Designing a nanobody against a DUF6881 protein

The target, a DUF6881 domain-containing protein from Undibacterium: MKSKFVDQKLVRNMRYFQVDWLQENDEYPITIFAEIDDEGWEIRKIEVFRDRHKGFAENFEDEGETMLGEKPWPEIEVIVSDDQFKARELSSAEFESEWLKRFENS

The starting nanobody: QVQLQESGGGLVQAGSSLRLACAATGSGLRRFNFGWYRQAPGKQRGMVAIIKPDGSTDYADSVKGRFTISRDNAKNTVYLQMNSLKPEDTATYYCHAEYVSILRPLGYGNEYWGQGTQVTVSS

The two are predicted to dock like this:
């Protein structure tokens, strides 16, 4: 028996990115792993710092050092147009692997 | 989700000192750049001083040597010590907070402003 209801609102095209920030300030992250929704909003985020600690967020109400952005991302082409940044798109499996390790110091 | 509240403004004579305070509430405050900006009537808002998470500072040329920005992380409060005040320092002073993120250099970062506190310096 097939359900006569298909909830199309549950089908979302998530995209996943690794962005490396080539800079020297230890108070700023050197890498972000991000889950981005189809409107450009950060859904989950991991920030990796030069001393190998990590911050992460999955809610705007999170109390850690890492915050989700209050604006959607620009197109990835805009981000990488600045040579301080290098980016690659990840599979969902690659992102989930990093997410599972968010409590570990790298 | 950061809120900023300035205090310490007032009317003073030239040559006097004032200390402004900006009380911040919210999450992740240690990651923020904090700054003071000022705006006189009919002028654009301009940077006065910035303090970064690592404690480094930057100042407008017009205030170097007279103003000092500092932060107390235990109280989540940023201060501007203003010495040798001049009539030209008369303005509304605004506290500013900017979240440090990988996208900040592209103008994509969370930022917040206080309501401002008036400083008036009479000759």
């Amino acid at each position: 028996m097939k359900s006569k209801f298909v909830d199309q609102k549950l089908v979302r095209n998530m995209r996943y990115f690794q962005v490396d920030w080539l800079q020297e300030n230890d108070e700023y992250p050197i890498t972000i792993f991000a889950e981005i929704d189809d409107e450009g909003w950060e859904i989950r985020k991991i920030e990796v710092f030069r001393d190998r600690h990590k911050g992460f967020a999955e809610n705007f109400e999170d109390e850690g050092e890492t915050m989700l952005g209050e604006k959607p991302w620009p197109e990835i082409e805009v981000i990488v147009s600045d040579d301080q940044f290098k980016a690659r798109e990840l599979s969902s499996a690659e992102f989930e692997s990093e997410w599972l390790k968010r409590f570990e110091n790298s | 989700q950061v809120q900023l509240q300035e205090s310490g403004g007032g009317l003073v004579q030239a040559g006097s000192s004032l200390r402004l305070a900006c009380a911040a509430t919210g999450s992740g405050l240690r990651r923020f750049n904090f700054g003071w900006y000022r705006q006189a009537p009919g002028k654009q808002r301009g940077m006065v001083a910035i303090i970064k998470p690592d404690g480094s500072t930057d100042y407008a040329d017009s205030v170097k040597g007279r103003f000092t920005i500092s932060r107390d992380n235990a109280k989540n409060t940023v201060y501007l010590q203003m010495n040798s005040l001049k009539p030209e320092d008369t303005a509304t002073y605004y506290c500013h907070a900017e979240y440090v993120s990988i996208l900040r250099p592209l103008g994509y970062g969370n930022e917040y402003w206080g309501q401002g506190t008036q400083v008036t310096v009479s000759s």

The site combines a hydrophobic patch (target V19, W21, I32, W73, I79, F85), an acidic strand residue (target E47), and loops around target Y28 and M67. Numbering is sequential along each chain, not by an antibody scheme. Every structure and binding effect here comes from computation, with no experiment behind it. Each candidate mutates the incumbent, the best binder so far.

Q: Is R to F at position 31, Y to D at 99 and L to M at 103 better, worse or the same as the start?

A: Far worse, by prediction. No reliable pose emerges. Binder R31 had a salt bridge to target E47 and binder Y99 a hydrogen bond to it; substituting a ring and an acid plausibly leaves that charge unsatisfied.

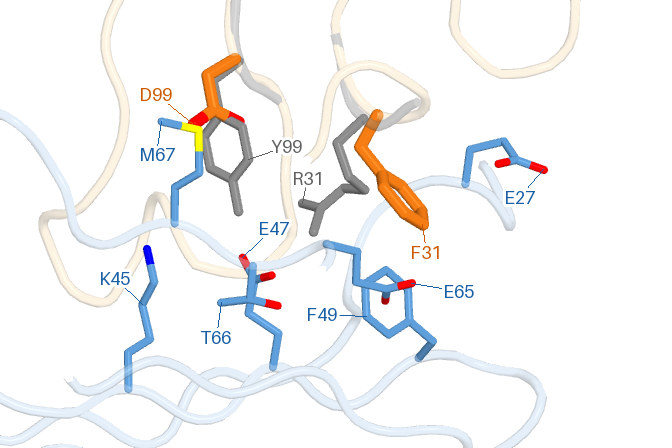
Mutations at 31 and 99 near target E47 and M67, with old side chains gray, new ones orange and target residues blue. Here and below, any dashes link polar atoms that lie close in one sampled model; the text follows the consensus of the predictions, so the two can differ.

Q: Should I prioritize R to L at position 31 with V to M at 100?

A: No particular reason; predicted binding is about unchanged, so the incumbent stays. The pose differs: the salt bridge disappears, and binder residue 100 trades packing on target Y28 for a backbone hydrogen bond to target Q84.

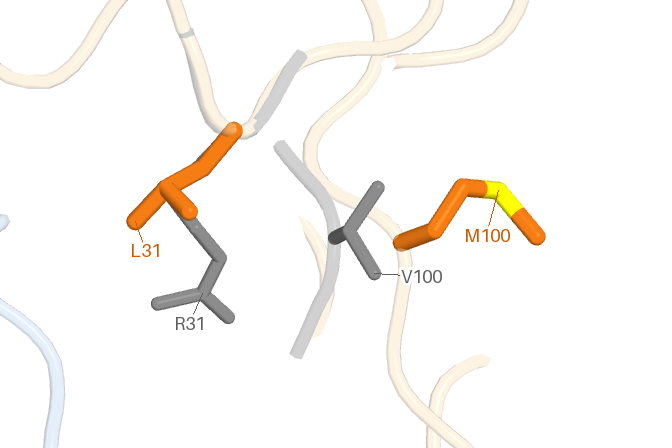
Mutations at 31 and 100, with no target residue near enough to draw.

Q: Any binding penalty from K to R at position 52 with N to D at 110?

A: None; a bonus is predicted, and both carry forward. Binder R52 finds no lasting contact. Binder D110 hydrogen-bonds to the backbone of target E70 and K71, rather than L68 and E70, and adds packing on target M67. A carboxylate accepts backbone NH bonds well, which may explain the gain.

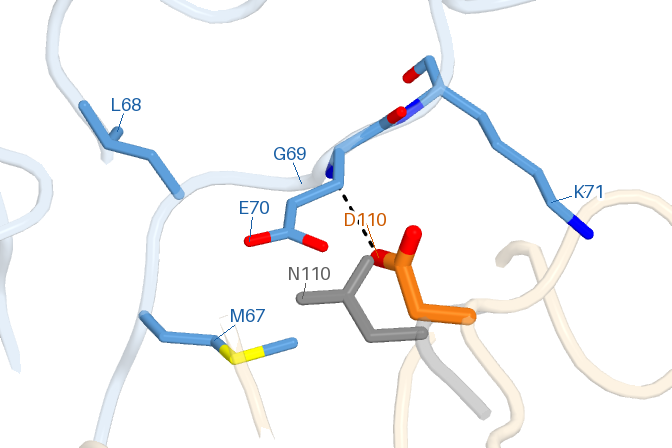
N to D at 110 beside target M67 through K71.

Q: How does Y to W at position 99, L to G at 106 and Y to W at 108 compare with the incumbent?

A: Far worse in the model, with no dependable pose. Tryptophan lacks the hydroxyl binder Y99 can offer target E47, and glycine removes the side chain covering target I79 and F85. Either could matter.

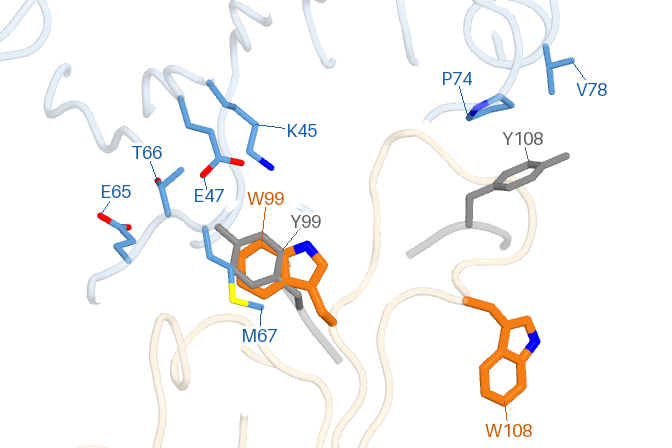
Tryptophans at 99 and 108 near target E47, M67 and P74.

Q: Is L to P at position 103 with Y to D at 112 worth prioritizing?

A: No; predicted binding falls sharply. Binder residue 103 shifts from target W73 to W21 and F85, while binder I102 loses target V19 and W21. At 112, a hydrogen bond to target E70 becomes a likely repulsion between acids.

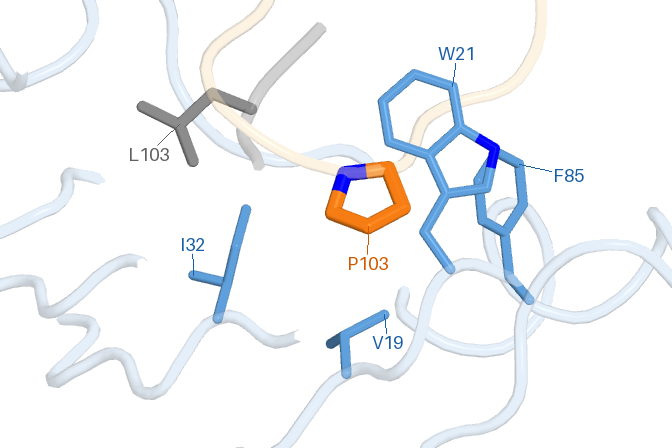
L to P at 103 near target W21 and F85.

Q: Is there a penalty for D to P at position 54 with S to Y at 101?

A: Yes, a large predicted one. The complex cannot be placed confidently. Binder D54 sat near the like-charged target E27, and binder S101 only grazed target W21, so lost contacts explain little.

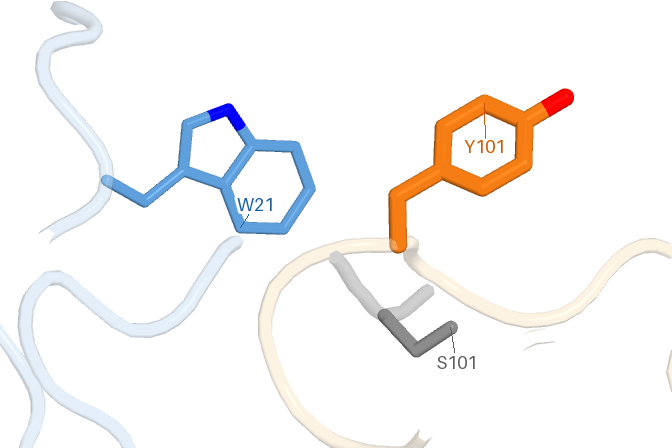
S to Y at 101 near target W21.

Q: Better, worse or the same: S to K at position 101 with Y to E at 108?

A: Far worse, as computed, again without a trustworthy pose. Glutamate replaces the ring resting on target P74, and lysine brings charge near target W21; both may suit nonpolar surroundings poorly.

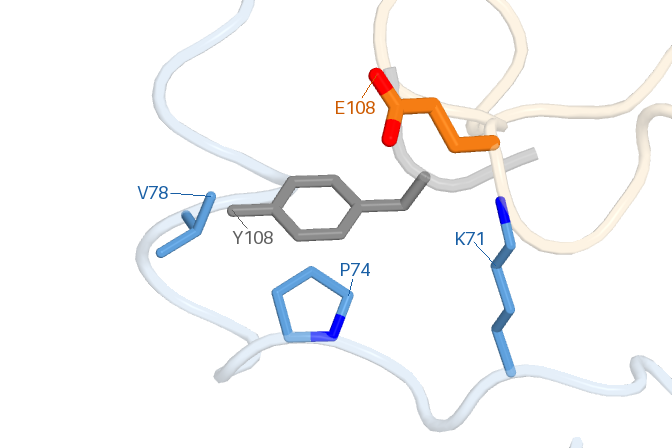
Y to E at 108 near target K71, P74 and V78.

Q: Should I favor G to A at position 28, R to L at 104 and D to K at 110?

A: No; expected binding drops steeply, and no pose is convincing. Binder G28 had a backbone bond to target G64, and binder R104 only brushed target Y28. Lysine cannot accept backbone hydrogen bonds as binder D110 did, one possible cause.

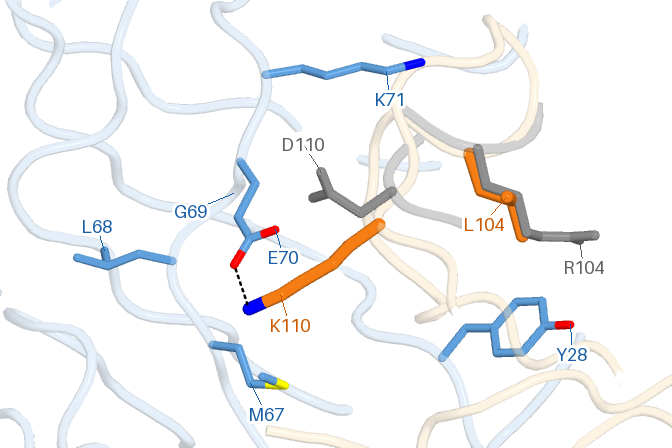
Mutations at 104 and 110 near target Y28, E70 and K71.

Q: Does S to D at position 101 with Y to A at 108 cost any binding?

A: Yes, a penalty is predicted. Binder D101 lands near acidic target E42, and alanine gives up the packing on target P74.

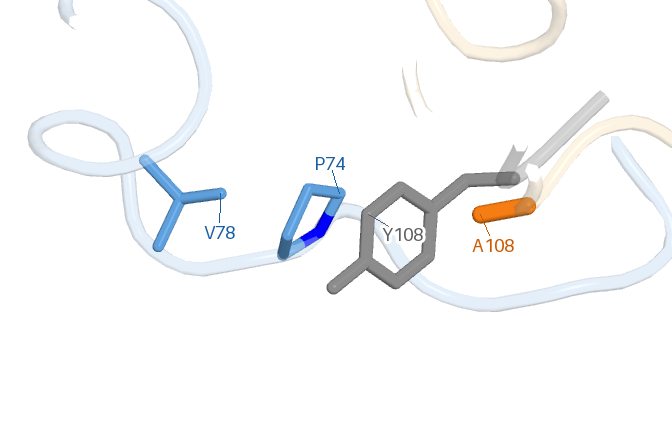
Y to A at 108 near target P74 and V78.

Q: Where does L to P at position 29, N to D at 33 and R to T at 104 stand against the incumbent?

A: Better, by prediction; all three carry forward. Binder P29 packs on target E63 and G64, where leucine had no stable contact. Binder D33 turns a glancing touch on target Y28 into a hydrogen bond, while binder T104 makes no consistent contact. Binder R31 gains a backbone bond to target E65, so proline may be bracing CDR1.

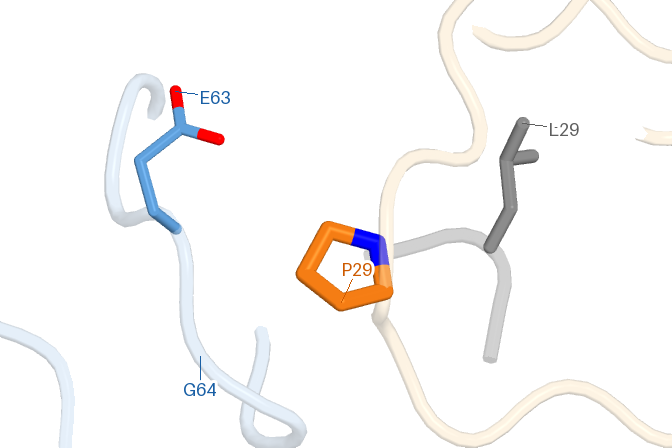
L to P at 29 beside target E63 and G64.

Q: Would you prioritize P to L at position 53 with I to D at 102?

A: No; modelled binding falls a long way. Binder L53 gains packing on target E27 and Y28, but binder I102 had filled the hydrophobic patch. Aspartate keeps only target I32 and sits near target E47, which loses its salt bridge. Burying an acid is the likely problem.

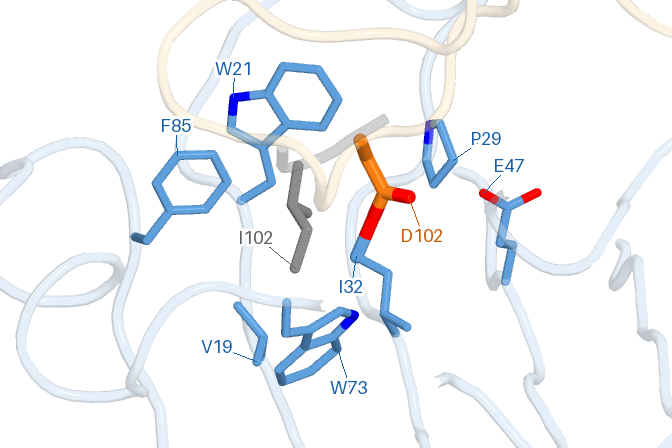
I to D at 102 among target V19, W21, I32, E47, W73 and F85.

Q: Any penalty from R to L at position 31 with V to Y at 100?

A: Yes, a heavy one is predicted. The binder repositions: its residue 31 leaves target E47 for V78, I79 and F85, and its residue 100 leaves target Y28 for P74. Leucine at 31 was tolerated earlier, so its effect seems to depend on context.

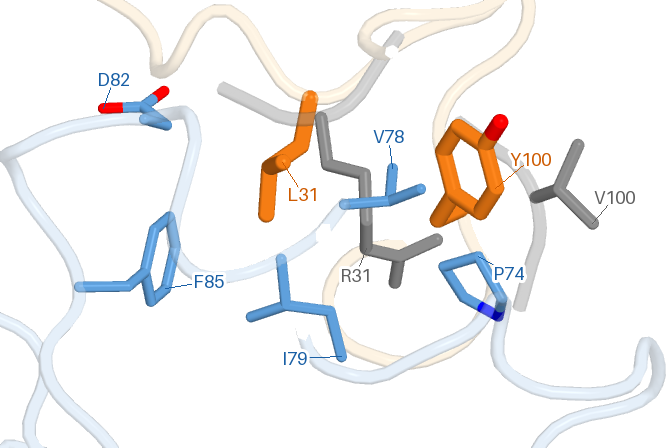
Mutations at 31 and 100 near target P74, I79 and F85.

Q: Is R to I at position 31 with I to V at 102 better, worse or the same?

A: Far worse in the prediction, with an altered pose. The salt bridge goes, and binder V102 lies against target V78, D82 and F85, away from W21. Both anchors change together, so neither takes sole blame.

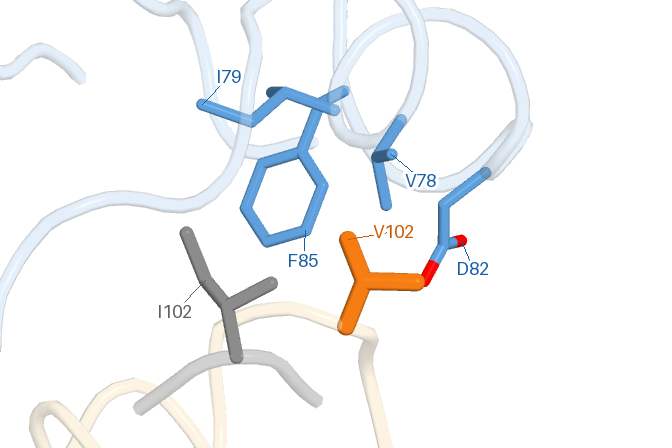
I to V at 102 near target V78, D82 and F85.

Q: Should I put Y to A at position 99, Y to M at 108 and Y to F at 112 high on my list?

A: No; predicted binding falls. Binder M108 still packs on target P74, but binder residue 99 loses its hydrogen bonds to target E47 and M67, and 112 its bond to target E70. The R31 salt bridge also goes, suggesting that binder Y99 helps support it.

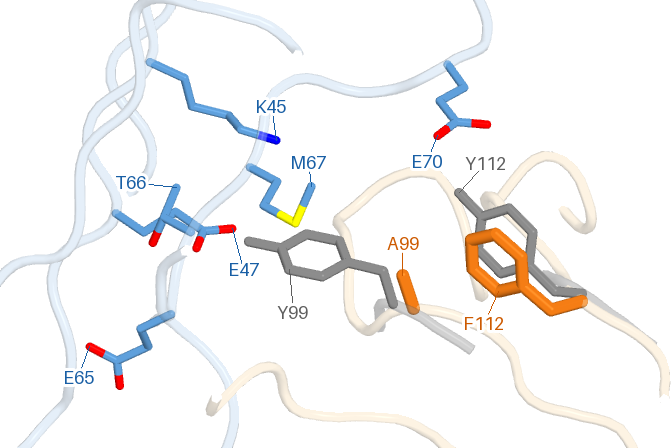
Mutations at 99 and 112 near target E47, M67 and E70.

Q: Is binding penalized by D to S at position 54 with Y to F at 108?

A: No; the prediction is a bonus, and both carry forward. Serine replaces a like-charge approach to target E27 with a hydrogen bond, the likelier source of the gain. Binder F108 keeps the packing on target P74.

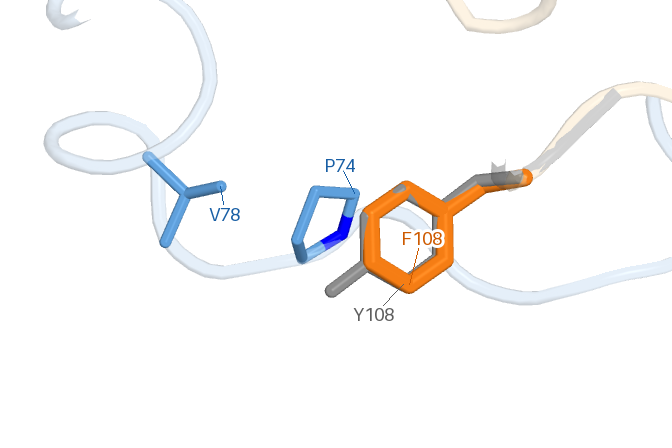
Y to F at 108 beside target P74 and V78.

Q: How does R to N at position 30, V to R at 100 and S to Y at 101 compare?

A: Far worse, as modelled. Binder residue 30 loses its hold on target M67 and the F60 backbone, and binder P29 leaves target E63 and G64. Binder R100 still packs on target Y28, while binder Y101 only skims the surface. CDR1 appears to loosen.

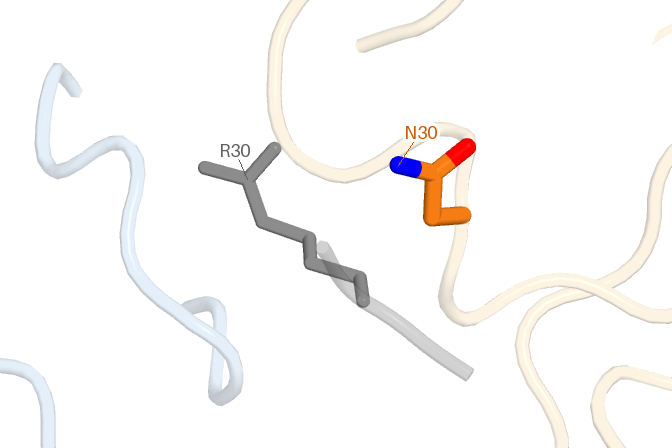
R to N at 30, with no target residue near enough to draw.

Q: Does P to L at position 29 with F to Y at 108 deserve priority?

A: No; computed binding falls. Binder Y108 still meets target P74, but leucine loses target E63 and G64, and binder R31 loses its backbone bond to target E65. This fits proline bracing the loop.

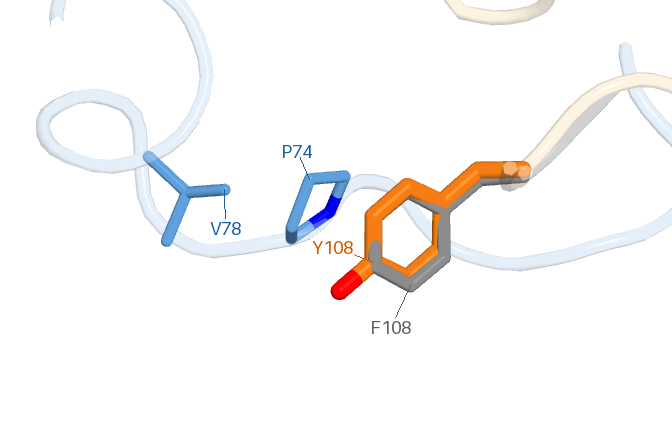
F to Y at 108 beside target P74 and V78.

Q: Any cost to L to I at position 106, F to K at 108 and D to Y at 110?

A: Yes, a predicted penalty. Binder residue 106 leaves target I79, D82 and F85 for P74, which binder K108 also contacts. Binder Y110 packs but loses the hydrogen bond to the target E70 backbone.

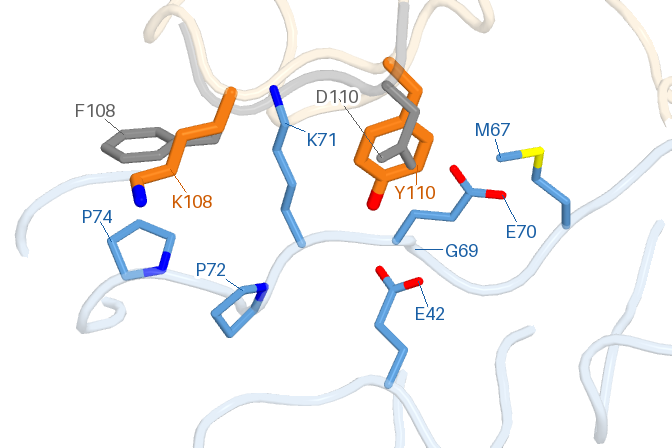
Mutations at 108 and 110 near target E70, K71 and P74.

Q: Is D to N at position 33, R to N at 52 and F to L at 108 better, worse or the same?

A: Worse, by prediction. Binder N33 still hydrogen-bonds to target Y28, and binder L108 still packs on target P74. Binder R52 had come to pack on target E27 and bond to Y28; asparagine seems too short to do either.

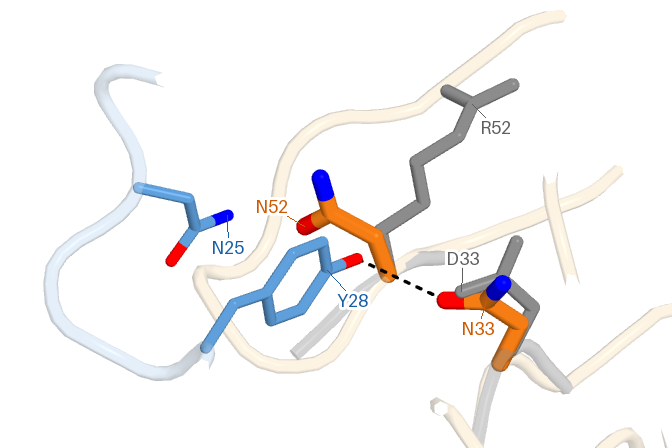
Asparagines at 33 and 52 near target N25 and Y28.

The best design carries binder P29, D33, R52, S54, T104, F108 and D110. It is predicted to bind far better than the start, with a confidently modelled interface.

Its sequence: QVQLQESGGGLVQAGSSLRLACAATGSGPRRFDFGWYRQAPGKQRGMVAIIRPSGSTDYADSVKGRFTISRDNAKNTVYLQMNSLKPEDTATYYCHAEYVSILTPLGFGDEYWGQGTQVTVSS

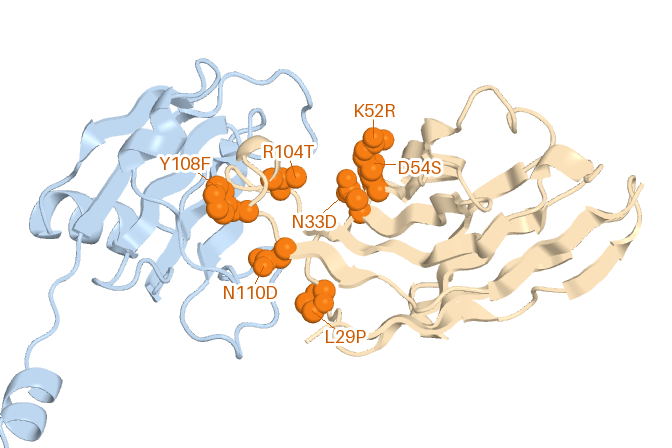
The final complex, with target pale blue, binder pale orange and side chains changed from the start as orange spheres.

The predictions favor nonpolar CDR3 side chains on the hydrophobic patch: binder I102 at its center, with L103, P105 and L106 around it and F108 on target P74. They favor hydrogen-bond donors facing the target's acids: binder R31 and Y99 for E47, S54 for E27, and Y112 for E70. Binder D110 suits the backbone near target E70 despite the neighboring charge, binder D33 and R52 hold target Y28, and binder P29 and R30 seat CDR1 on the target loop from F60 to M67.

They disfavor acids at binder positions 99, 101, 102 and 112, bulk at 101, and stripping the side chains at 106 or 108. Since every candidate combines mutations, these preferences remain inferences.